The target was a lectin from Pseudomonadota.

Target sequence: MTNTLTPGQSLSKTQSIRSNNNGYELVLQEDGNLVLYRTIDMKALWASGTNGKAASRVIMQGDGNLVLYGYENHCSNPLWSSNTADHPSSYLILQDDGNLVIYYPKDPTWSSNTAS

Starting nanobody (VHH), numbered sequentially like the target: QVQLVETGGGLVQAGGSLRLSCVASGGISSTNNEGWFRQAPGKERDFVAGIFILSGSIYYQDSVKGRFTISRDNAKNTVYLQMNSLKPEDTAVYYCKADDWDQGGGLYEIDVWGRGTLVTVSS

Predicted structure:
């Protein structure tokens, strides 16, 4: 199953998650941007805006924050976050409607607003 | 910004094959994906096939699955479209496309296009 990031799971460059219907893909790109694509035509629907940054991984943290980290000078540094800390055990899901959602416990705390 | 040059178009009989090439130069390090689009007379430019350079993930429009194959030679910065079992409906100008995120501030993809190459499929 590759449509979720559960607490502690991460994506590095070359990794992605897809919706169960394979219609959408969240990609950590070579350029450091985190981008949600519609797969039928590879149209970008949402982006973190981190192109050109030394991105390393995005992690669904146990505190409920989804954080994109860079790695510079032997240190991890945050480049982007969903700003959803204080929501322990939240999980990220890429839904079959194309929406990217963090739930705690089933209530959304953030959305890309890309549901079709 | 990356520059794209397509070659390989031409006239072919239905059922025939063509191979399109798109050579990328300049700005290549900022490109994450490449693809082929086509525009038939009087129609909008439509997606045909695309490839993510780093992961190698590939997507096709449904009407070309099983007939067209996209591939990339990373050493040559060249993306190919092998078109088999061609139909008159495949007649179009075929464009190579690459992404550019710098001009959109990281939030919007800006499409970079080649000049196009004409494919004509006669019945």
């Amino acid at each position: 199953m590759t449509n979720t990031l559960t607490p502690g799971q991460s994506l590095s460059k070359t990794q992605s998650i897809r919706s169960n219907n394979n219609g959408y893909e969240l990609v950590l790109q070579e350029d450091g941007n985190l981008v949600l694509y519609r797969t039928i035509d590879m149209k970008a629907l949402w982006a973190s805006g981190t192109n050109g940054k030394a991105a390393s991984r995005v992690i669904m943290q146990g505190d409920g924050n989804l954080v994109l980290y860079g790695y510079e000078n032997h240190c991890s540094n945050p480049l982007w976050s969903s700003n959803t800390a204080d929501h322990p055990s939240s999980y990220l899901i890429l839904q079959d409607d194309g929406n990217l959602v963090i739930y705690y416990p089933k209530d959304p705390t953030w959305s890309s607003n890309t549901a079709s | 910004q990356v520059q794209l040059v397509e070659t390989g178009g031409g006239l072919v009989q239905a059922g025939g094959s063509l191979r399109l090439s798109c050579v990328a130069s300049g700005g290549i390090s900022s490109t994450n994906n490449e693809g082929w689009f086509r525009q038939a007379p009087g129609k909008e430019r439509d997606f045909v096939a695309g490839i993510f350079i780093l992961s190698g993930s590939i997507y096709y429009q449904d009407s070309v699955k099983g007939r067209f194959t996209i591939s990339r030679d990373n050493a040559k910065n060249t993306v190919y479209l092998q078109m088999n079992s061609l139909k008159p409906e495949d007649t179009a100008v075929y464009y190579c496309k690459a992404d550019d995120w710098d001009q959109g501030g990281g939030l919007y993809e800006i499409d970079v296009w080649g000049r196009g190459t004409l494919v004509t499929v006669s019945s």

All structures and binding effects described here were computed, and none was measured.

The p.Gly50Leu+p.Trp101Thr mutant was a far poorer predicted binder than the starting design, which remained the reference. Binder Trp101 in CDR3 had rested against target Val35, Ala44, Ala47 and Asn51, while Gly50 in CDR2 had only grazed target Met42. The mutant could not be placed reliably. Removing the large ring or crowding position 50 could each have been responsible.

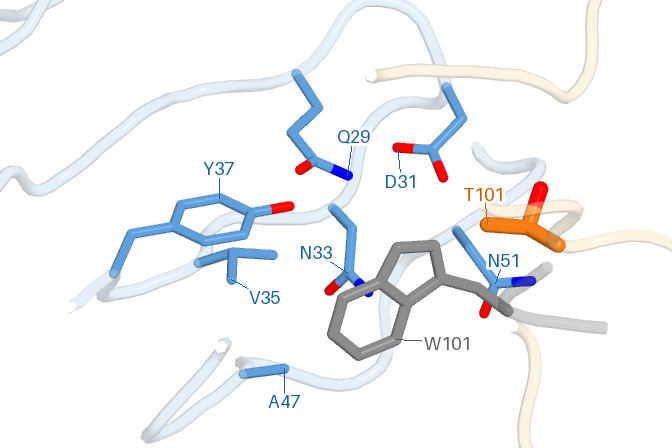
The p.Trp101Thr site, with the mutant laid onto the earlier pose near target Val35, Ala47 and Asn51 (old side chain gray, new orange, target residues blue). In every panel, a dashed line is a polar contact in that particular model; the discussion ignores those that don't recur across predictions.

A large predicted loss followed p.Trp101Tyr+p.Glu109Asp, and the pair was dropped. Both CDR3 mutations kept the character of a side chain while shrinking it: the ring on target Val35, Ala44 and Ala47, and an acid that had lightly touched target Tyr37, Met42 and Ala44. No dependable pose emerged to show which mattered.

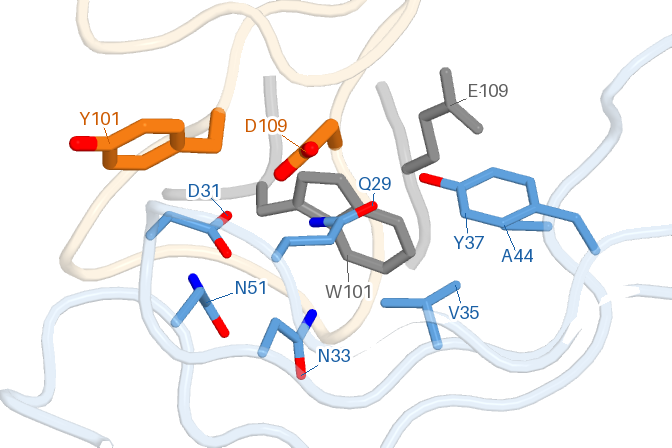
The p.Trp101Tyr and p.Glu109Asp sites, with target Asn33, Val35, Tyr37 and Ala44.

The single mutation p.Phe52Ile also gave a much poorer predicted binder and was discarded. In CDR2, the phenylalanine ring had lain against target Tyr37 and Met42. Isoleucine remained hydrophobic but lacked that flat face, and the mutant's pose was too uncertain to establish a cause.

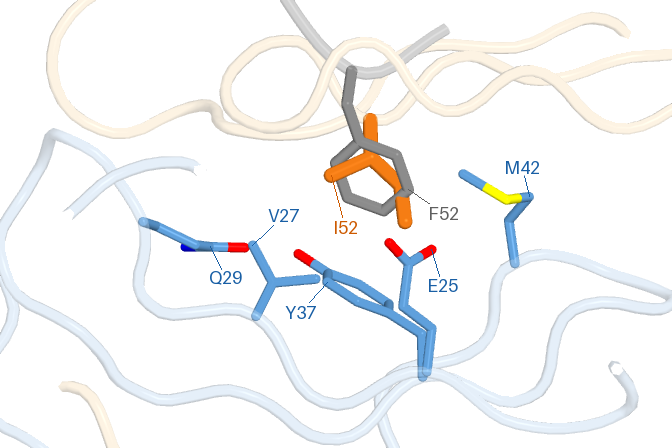
The p.Phe52Ile site, with target Glu25, Tyr37 and Met42.

The p.Phe52Ile+p.Leu54Ala mutant was a better predicted binder and became the reference. Binder Ile52 kept the contacts with target Tyr37 and Met42 and also reached Glu25. Nearby in CDR2, Leu54 had leaned on target Lys13, Thr14 and Glu30, whereas Ala54 sat against Gln29. New hydrogen bonds joined binder Ser55 to target Glu25, binder Ser57 to target Arg18, and binder Glu109 to the target Ala44 backbone. In CDR1, binder Asn32 lost contacts with target Asp31, and binder Asn33 lost its bond to target Tyr37. Since p.Phe52Ile alone had been unfavorable, the smaller residue at 54 made the difference, perhaps by letting CDR2 settle against the target's strands.

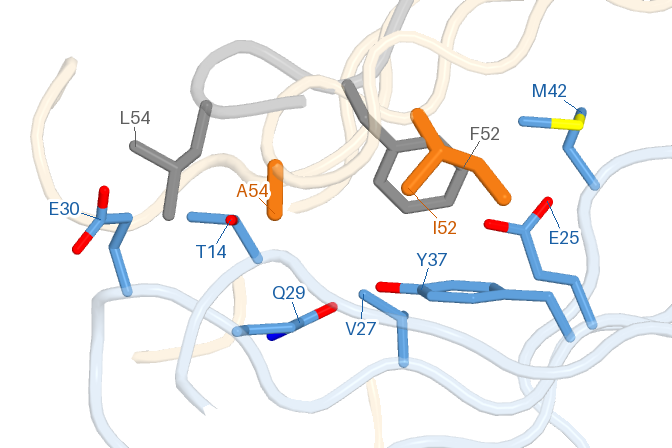
The p.Phe52Ile and p.Leu54Ala sites, with target Glu25, Gln29, Glu30, Tyr37 and Met42.

Combining p.Trp101Tyr+p.Tyr108Pro produced a predicted loss, so neither was kept. Binder Tyr101 left the hydrophobic patch of target Val35, Ala44 and Ala47 for Asp31. Position 108, previously without a stable contact, brushed target Ala44 as proline. Binder Leu107 picked up target Leu45 and Trp46, but binder Glu109 lost its hold on Ala44. Either the smaller ring or proline's constrained backbone might have rearranged CDR3.

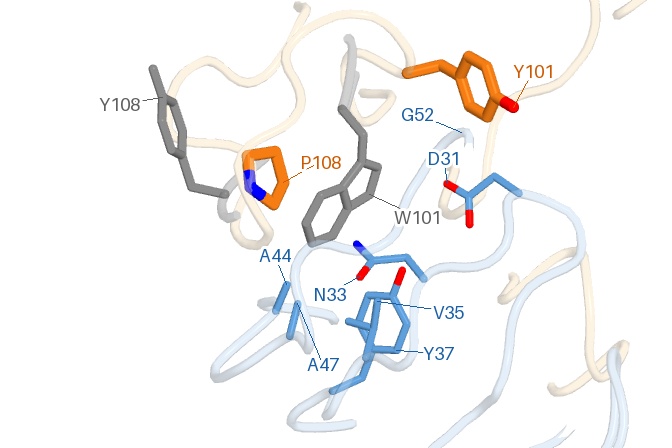
The p.Trp101Tyr and p.Tyr108Pro sites, with target Asp31, Val35, Ala44 and Ala47.

With p.Leu107Gly, the nanobody was a poorer predicted binder, and leucine was retained. This CDR3 side chain had covered target Gly49, whereas glycine only skimmed Ala47, Gly49 and Asn51. Binder Asp99 gained a hydrogen bond to target Tyr37, but those from the binder Gly106 backbone to target Asn33 and from binder Glu109 to target Ala44 disappeared. Leucine probably helped steady an otherwise glycine-rich loop.

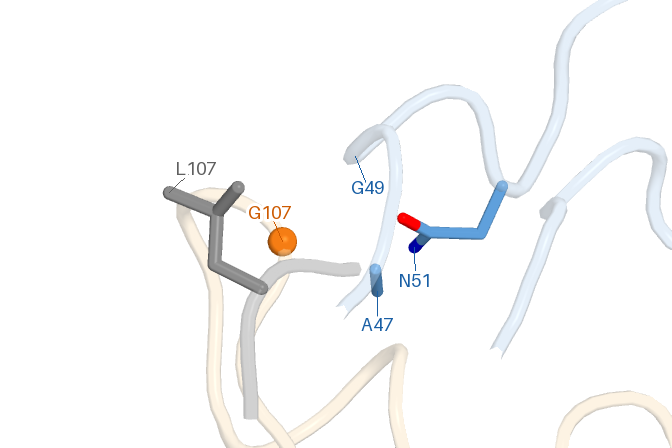
The p.Leu107Gly site, with target Ala47, Gly49 and Asn51.

The p.Asp99Arg+p.Leu107Gly mutant likewise showed a predicted loss and was set aside. In CDR3, position 99 exchanged a faint contact with target Tyr37 for one with Ala44, and Gly107 bonded through its backbone to target Asn51. Binder Trp101 came away from target Val35, Ala44 and Ala47. Binder Glu109 bonded to target Gln29 but also approached Asp31, a potentially repulsive pairing of acids.

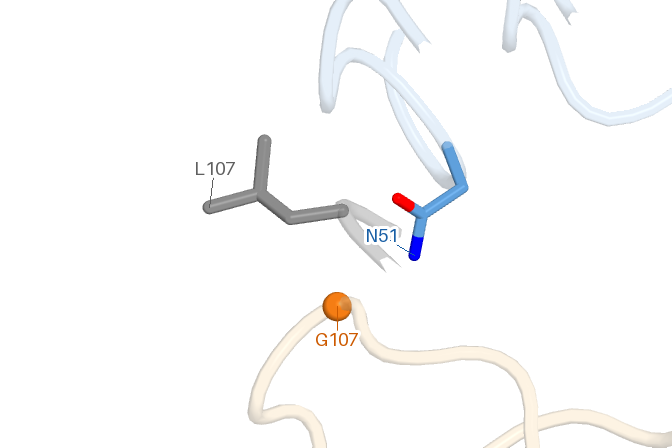
The p.Leu107Gly site, with the old binder laid onto the new pose beside target Asn51.

Predicted binding was essentially unchanged by p.Glu109Asp, and the reference stood. The shorter acid lost the hydrogen bond to the target Ala44 backbone and made only glancing contact with Lys43 and Ala44, while binder Asp99 gained a bond to target Tyr37. The Ala44 bond therefore appeared dispensable or replaceable in this setting.

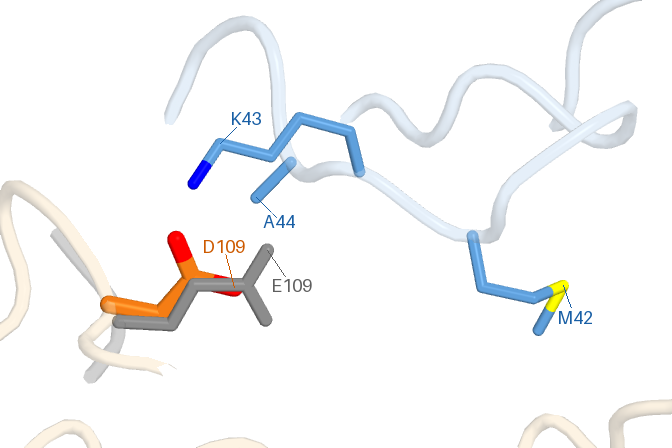
The p.Glu109Asp site, with target Met42, Lys43 and Ala44.

On its own, p.Asp99Arg made a poorer predicted binder and was not kept. Arginine again grazed target Ala44 instead of Tyr37, and binder Trp101 again lost target Val35, Ala44 and Ala47. Although position 99 contributed little contact itself, a long, positive side chain there apparently dislodged the nearby tryptophan.

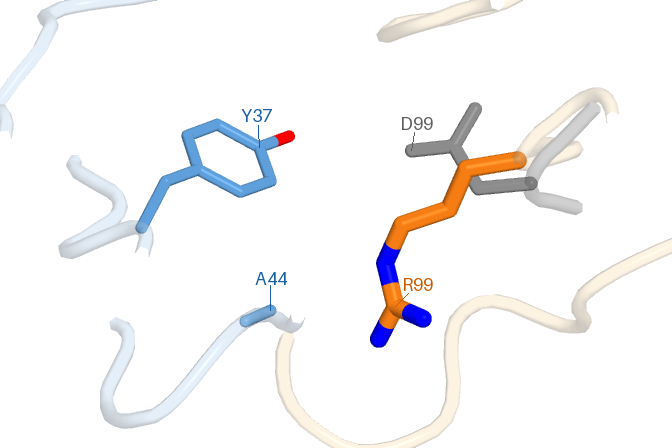
The p.Asp99Arg site, with target Tyr37 and Ala44.

The CDR2 mutation p.Ser55Asn brought a predicted loss, leaving serine in place. Asparagine preserved the hydrogen bond to target Glu25 and added one to Ser16. Binder Ala54 also reached target Thr14, and binder Asp102 and Gly106 bonded to target Asn51 and Gly49, respectively. These added contacts did not explain the result.

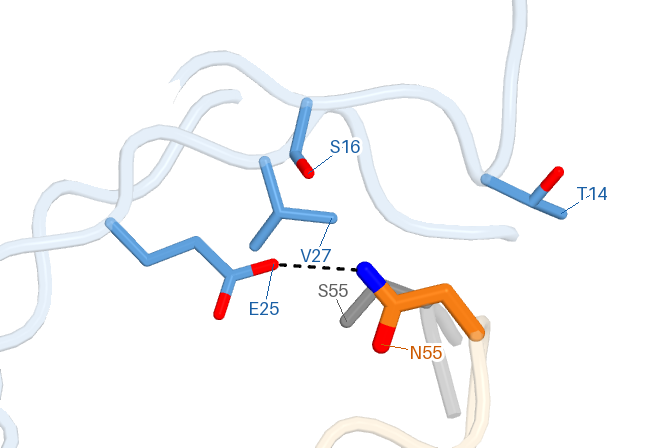
The p.Ser55Asn site, with target Thr14, Ser16 and Glu25.

The p.Asn33Val+p.Trp101Tyr mutant was about level with the reference in predicted binding and did not replace it. In CDR1, binder Val33 kept asparagine's contact with target Met42 and added Tyr37. Binder Tyr101, however, sat only loosely over target Asn33, Val35, Tyr37, Ala44 and Asn51. Fuller packing at one site may have offset looser packing at the other.

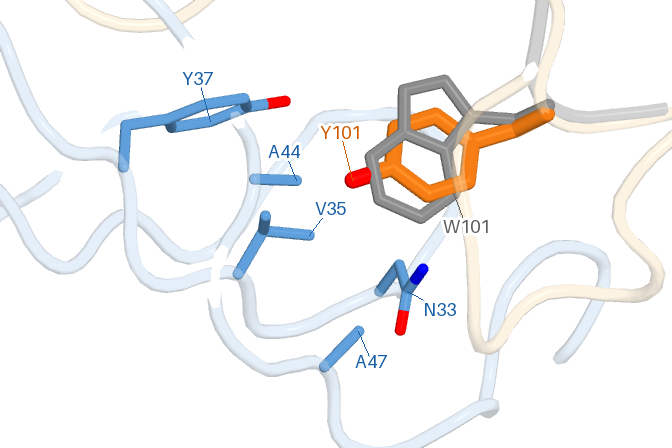
The p.Trp101Tyr site, with target Val35, Tyr37, Ala44 and Ala47.

Neither a predicted gain nor a loss came from p.Gly105Leu+p.Glu109Asp, and the reference was kept. Binder Gly105 had lain at the margin of target Gly49 and Asn51, and leucine merely brushed Asn51, so its added bulk found little to cover. Binder Asp109 again gave up the bond to the target Ala44 backbone.

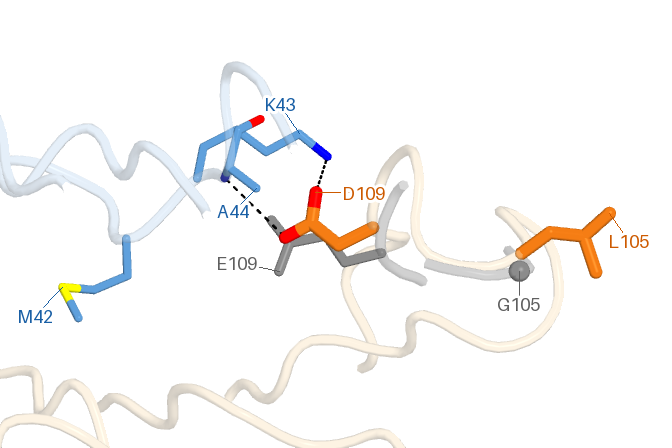
The p.Glu109Asp and p.Gly105Leu sites, with target Met42, Lys43 and Ala44.

Introducing p.Ile52Tyr caused a large predicted loss, and isoleucine stayed. Tyrosine still met target Tyr37 and Met42 but no longer Glu25, and binder Tyr59 lost its contact with Met42. New hydrogen bonds from binder Asn33 to target Tyr37 and from binder Lys97 to the Met42 backbone did not compensate. The bulkier, more polar ring may have disturbed the packing around the methionine.

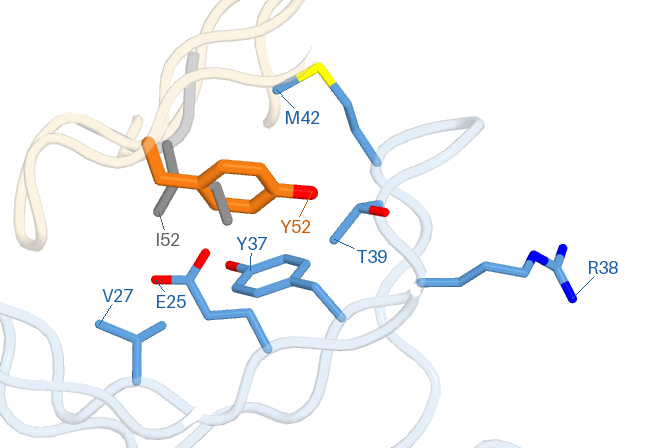
The p.Ile52Tyr site, with target Glu25, Tyr37 and Met42.

The p.Ile52Val mutant was also a far poorer predicted binder and was rejected. Valine, one carbon smaller, retained target Tyr37 and Met42 but, like tyrosine, missed Glu25. With alanine at 54, binder position 52 thus seemed to need isoleucine's particular reach and shape, although the size of the loss was hard to explain from so small a contact change.

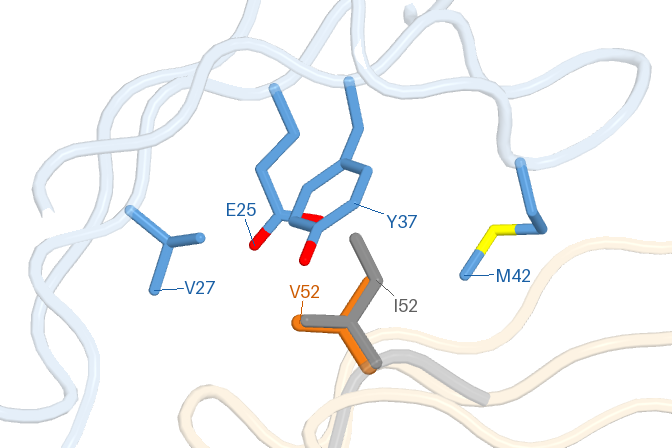
The p.Ile52Val site, with target Glu25, Val27, Tyr37 and Met42.

A predicted gain came from p.Ala54Ser, which was carried into the reference. Binder Ser54 kept alanine's contact with target Gln29 and added a hydrogen bond to the Glu30 backbone. The hydroxyl presumably suited this polar edge because it supplied a bonding partner without restoring the bulk of the original leucine.

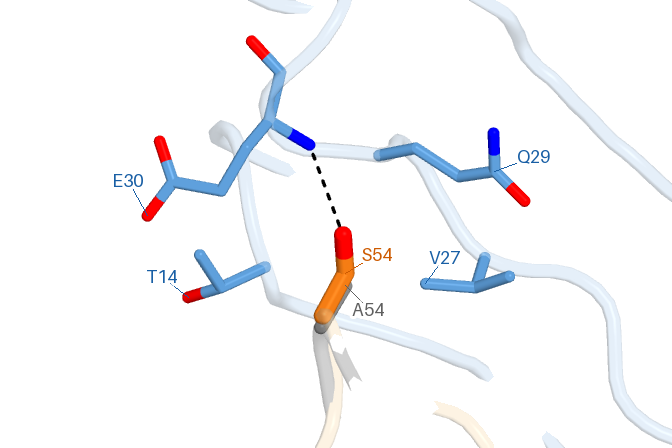
The p.Ala54Ser site, with target Gln29 and Glu30.

The p.Ile28Asp+p.Trp101Tyr mutant was a poorer predicted binder than this reference and was dropped. Binder position 28 in CDR1 made no lasting target contact as either residue. Binder Tyr101 moved from target Val35, Ala44 and Ala47 to Asp31 and Asn51. Binder Leu107 gained target Trp46, but the Gly106 backbone lost its bond to target Asn33. The displaced ring was the likelier cause, though an indirect effect of Asp28 could not be excluded.

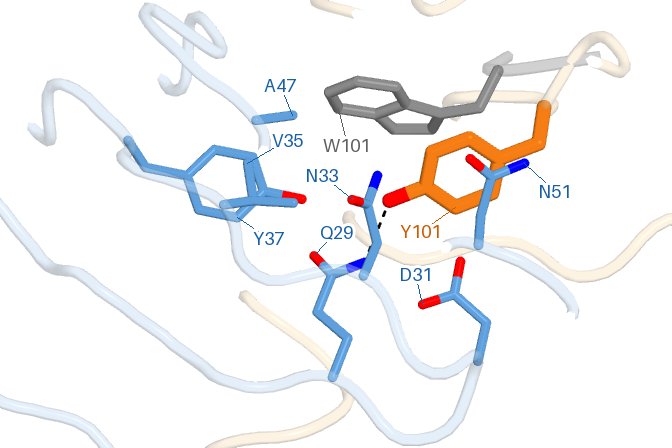
The p.Trp101Tyr site, with target Asp31, Val35, Ala47 and Asn51.

Alone, p.Asn33Val yielded a better predicted binder, which became the reference. Binder Val33 contacted both target Tyr37 and Met42, whereas asparagine had packed against Met42 only. A salt bridge also appeared between binder Asp111 and target Lys43. A nonpolar side chain plausibly suited this aromatic and methionine surface better than an amide that had lost its bond to Tyr37. The result also suggested that p.Trp101Tyr had masked this benefit when they were paired earlier.

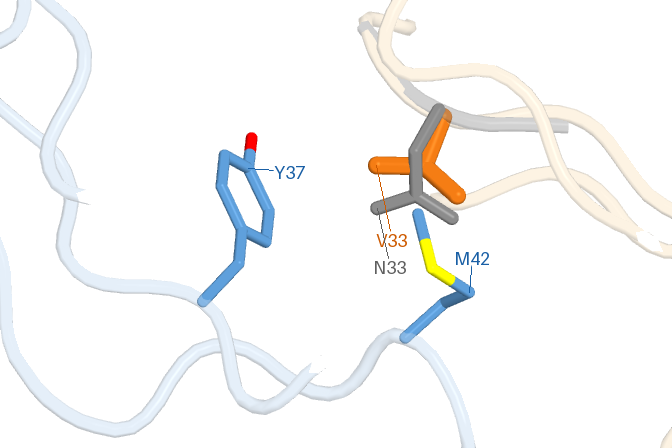
The p.Asn33Val site, with target Tyr37 and Met42.

For p.Gly106Ala+p.Glu109Ile the predicted loss was large, and neither mutation was adopted. Binder Ala106 touched target Ala47 but lacked glycine's backbone bond to target Asn33. Binder Glu109 had bonded to the Ala44 backbone and, in this reference, formed a salt bridge with target Lys43; isoleucine could do neither. Binder Trp101 also lost target Tyr37, and binder Leu107 lost target Gly49. Restricted loop geometry, the missing charge or both could have been responsible.

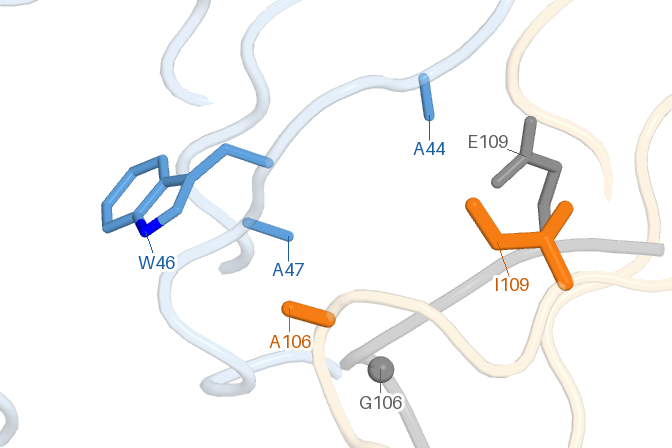
The p.Gly106Ala and p.Glu109Ile sites, with the old binder laid onto the new pose beside target Ala44, Trp46 and Ala47.

The best design overall carried p.Asn33Val+p.Phe52Ile+p.Leu54Ser. It was a far better predicted binder than the starting nanobody, and its interface was modelled with confidence.

Final sequence: QVQLVETGGGLVQAGGSLRLSCVASGGISSTNVEGWFRQAPGKERDFVAGIIISSGSIYYQDSVKGRFTISRDNAKNTVYLQMNSLKPEDTAVYYCKADDWDQGGGLYEIDVWGRGTLVTVSS

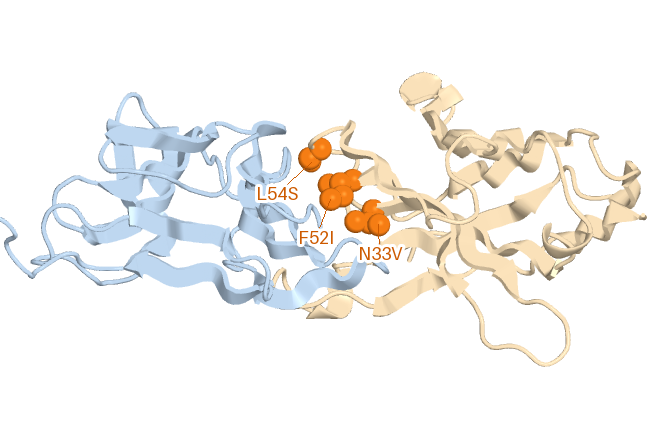
The whole final complex, with the target pale blue, the binder pale orange and the side chains that differ from the start as orange spheres.

Taken together, the predictions favored closely fitted hydrophobic residues around target Tyr37 and Met42: valine at binder position 33 and isoleucine at 52, flanked by the unchanged Phe47 and Tyr59. Isoleucine was favorable only alongside a small residue at 54, preferably serine, which bonded to the target Glu30 backbone. The hydroxyls of binder Ser55, Ser57 and Tyr59 served the charged patch of target Arg18 and Glu25, while binder Asn32 bonded to target Gln29 and Tyr37.

In CDR3, the predictions favored tryptophan at 101 over target Val35, Ala44 and Ala47; no mutant replacing it gave a predicted gain, although it was never changed alone. They also supported leucine at 107 against target Gly49 and, less directly, glycine at 106 for its backbone bond to target Asn33 and acids at 109 and 111 facing target Lys43. The single changes to avoid were tyrosine or valine at binder position 52, asparagine at 55, arginine at 99 and glycine at 107, even where they brought new hydrogen bonds.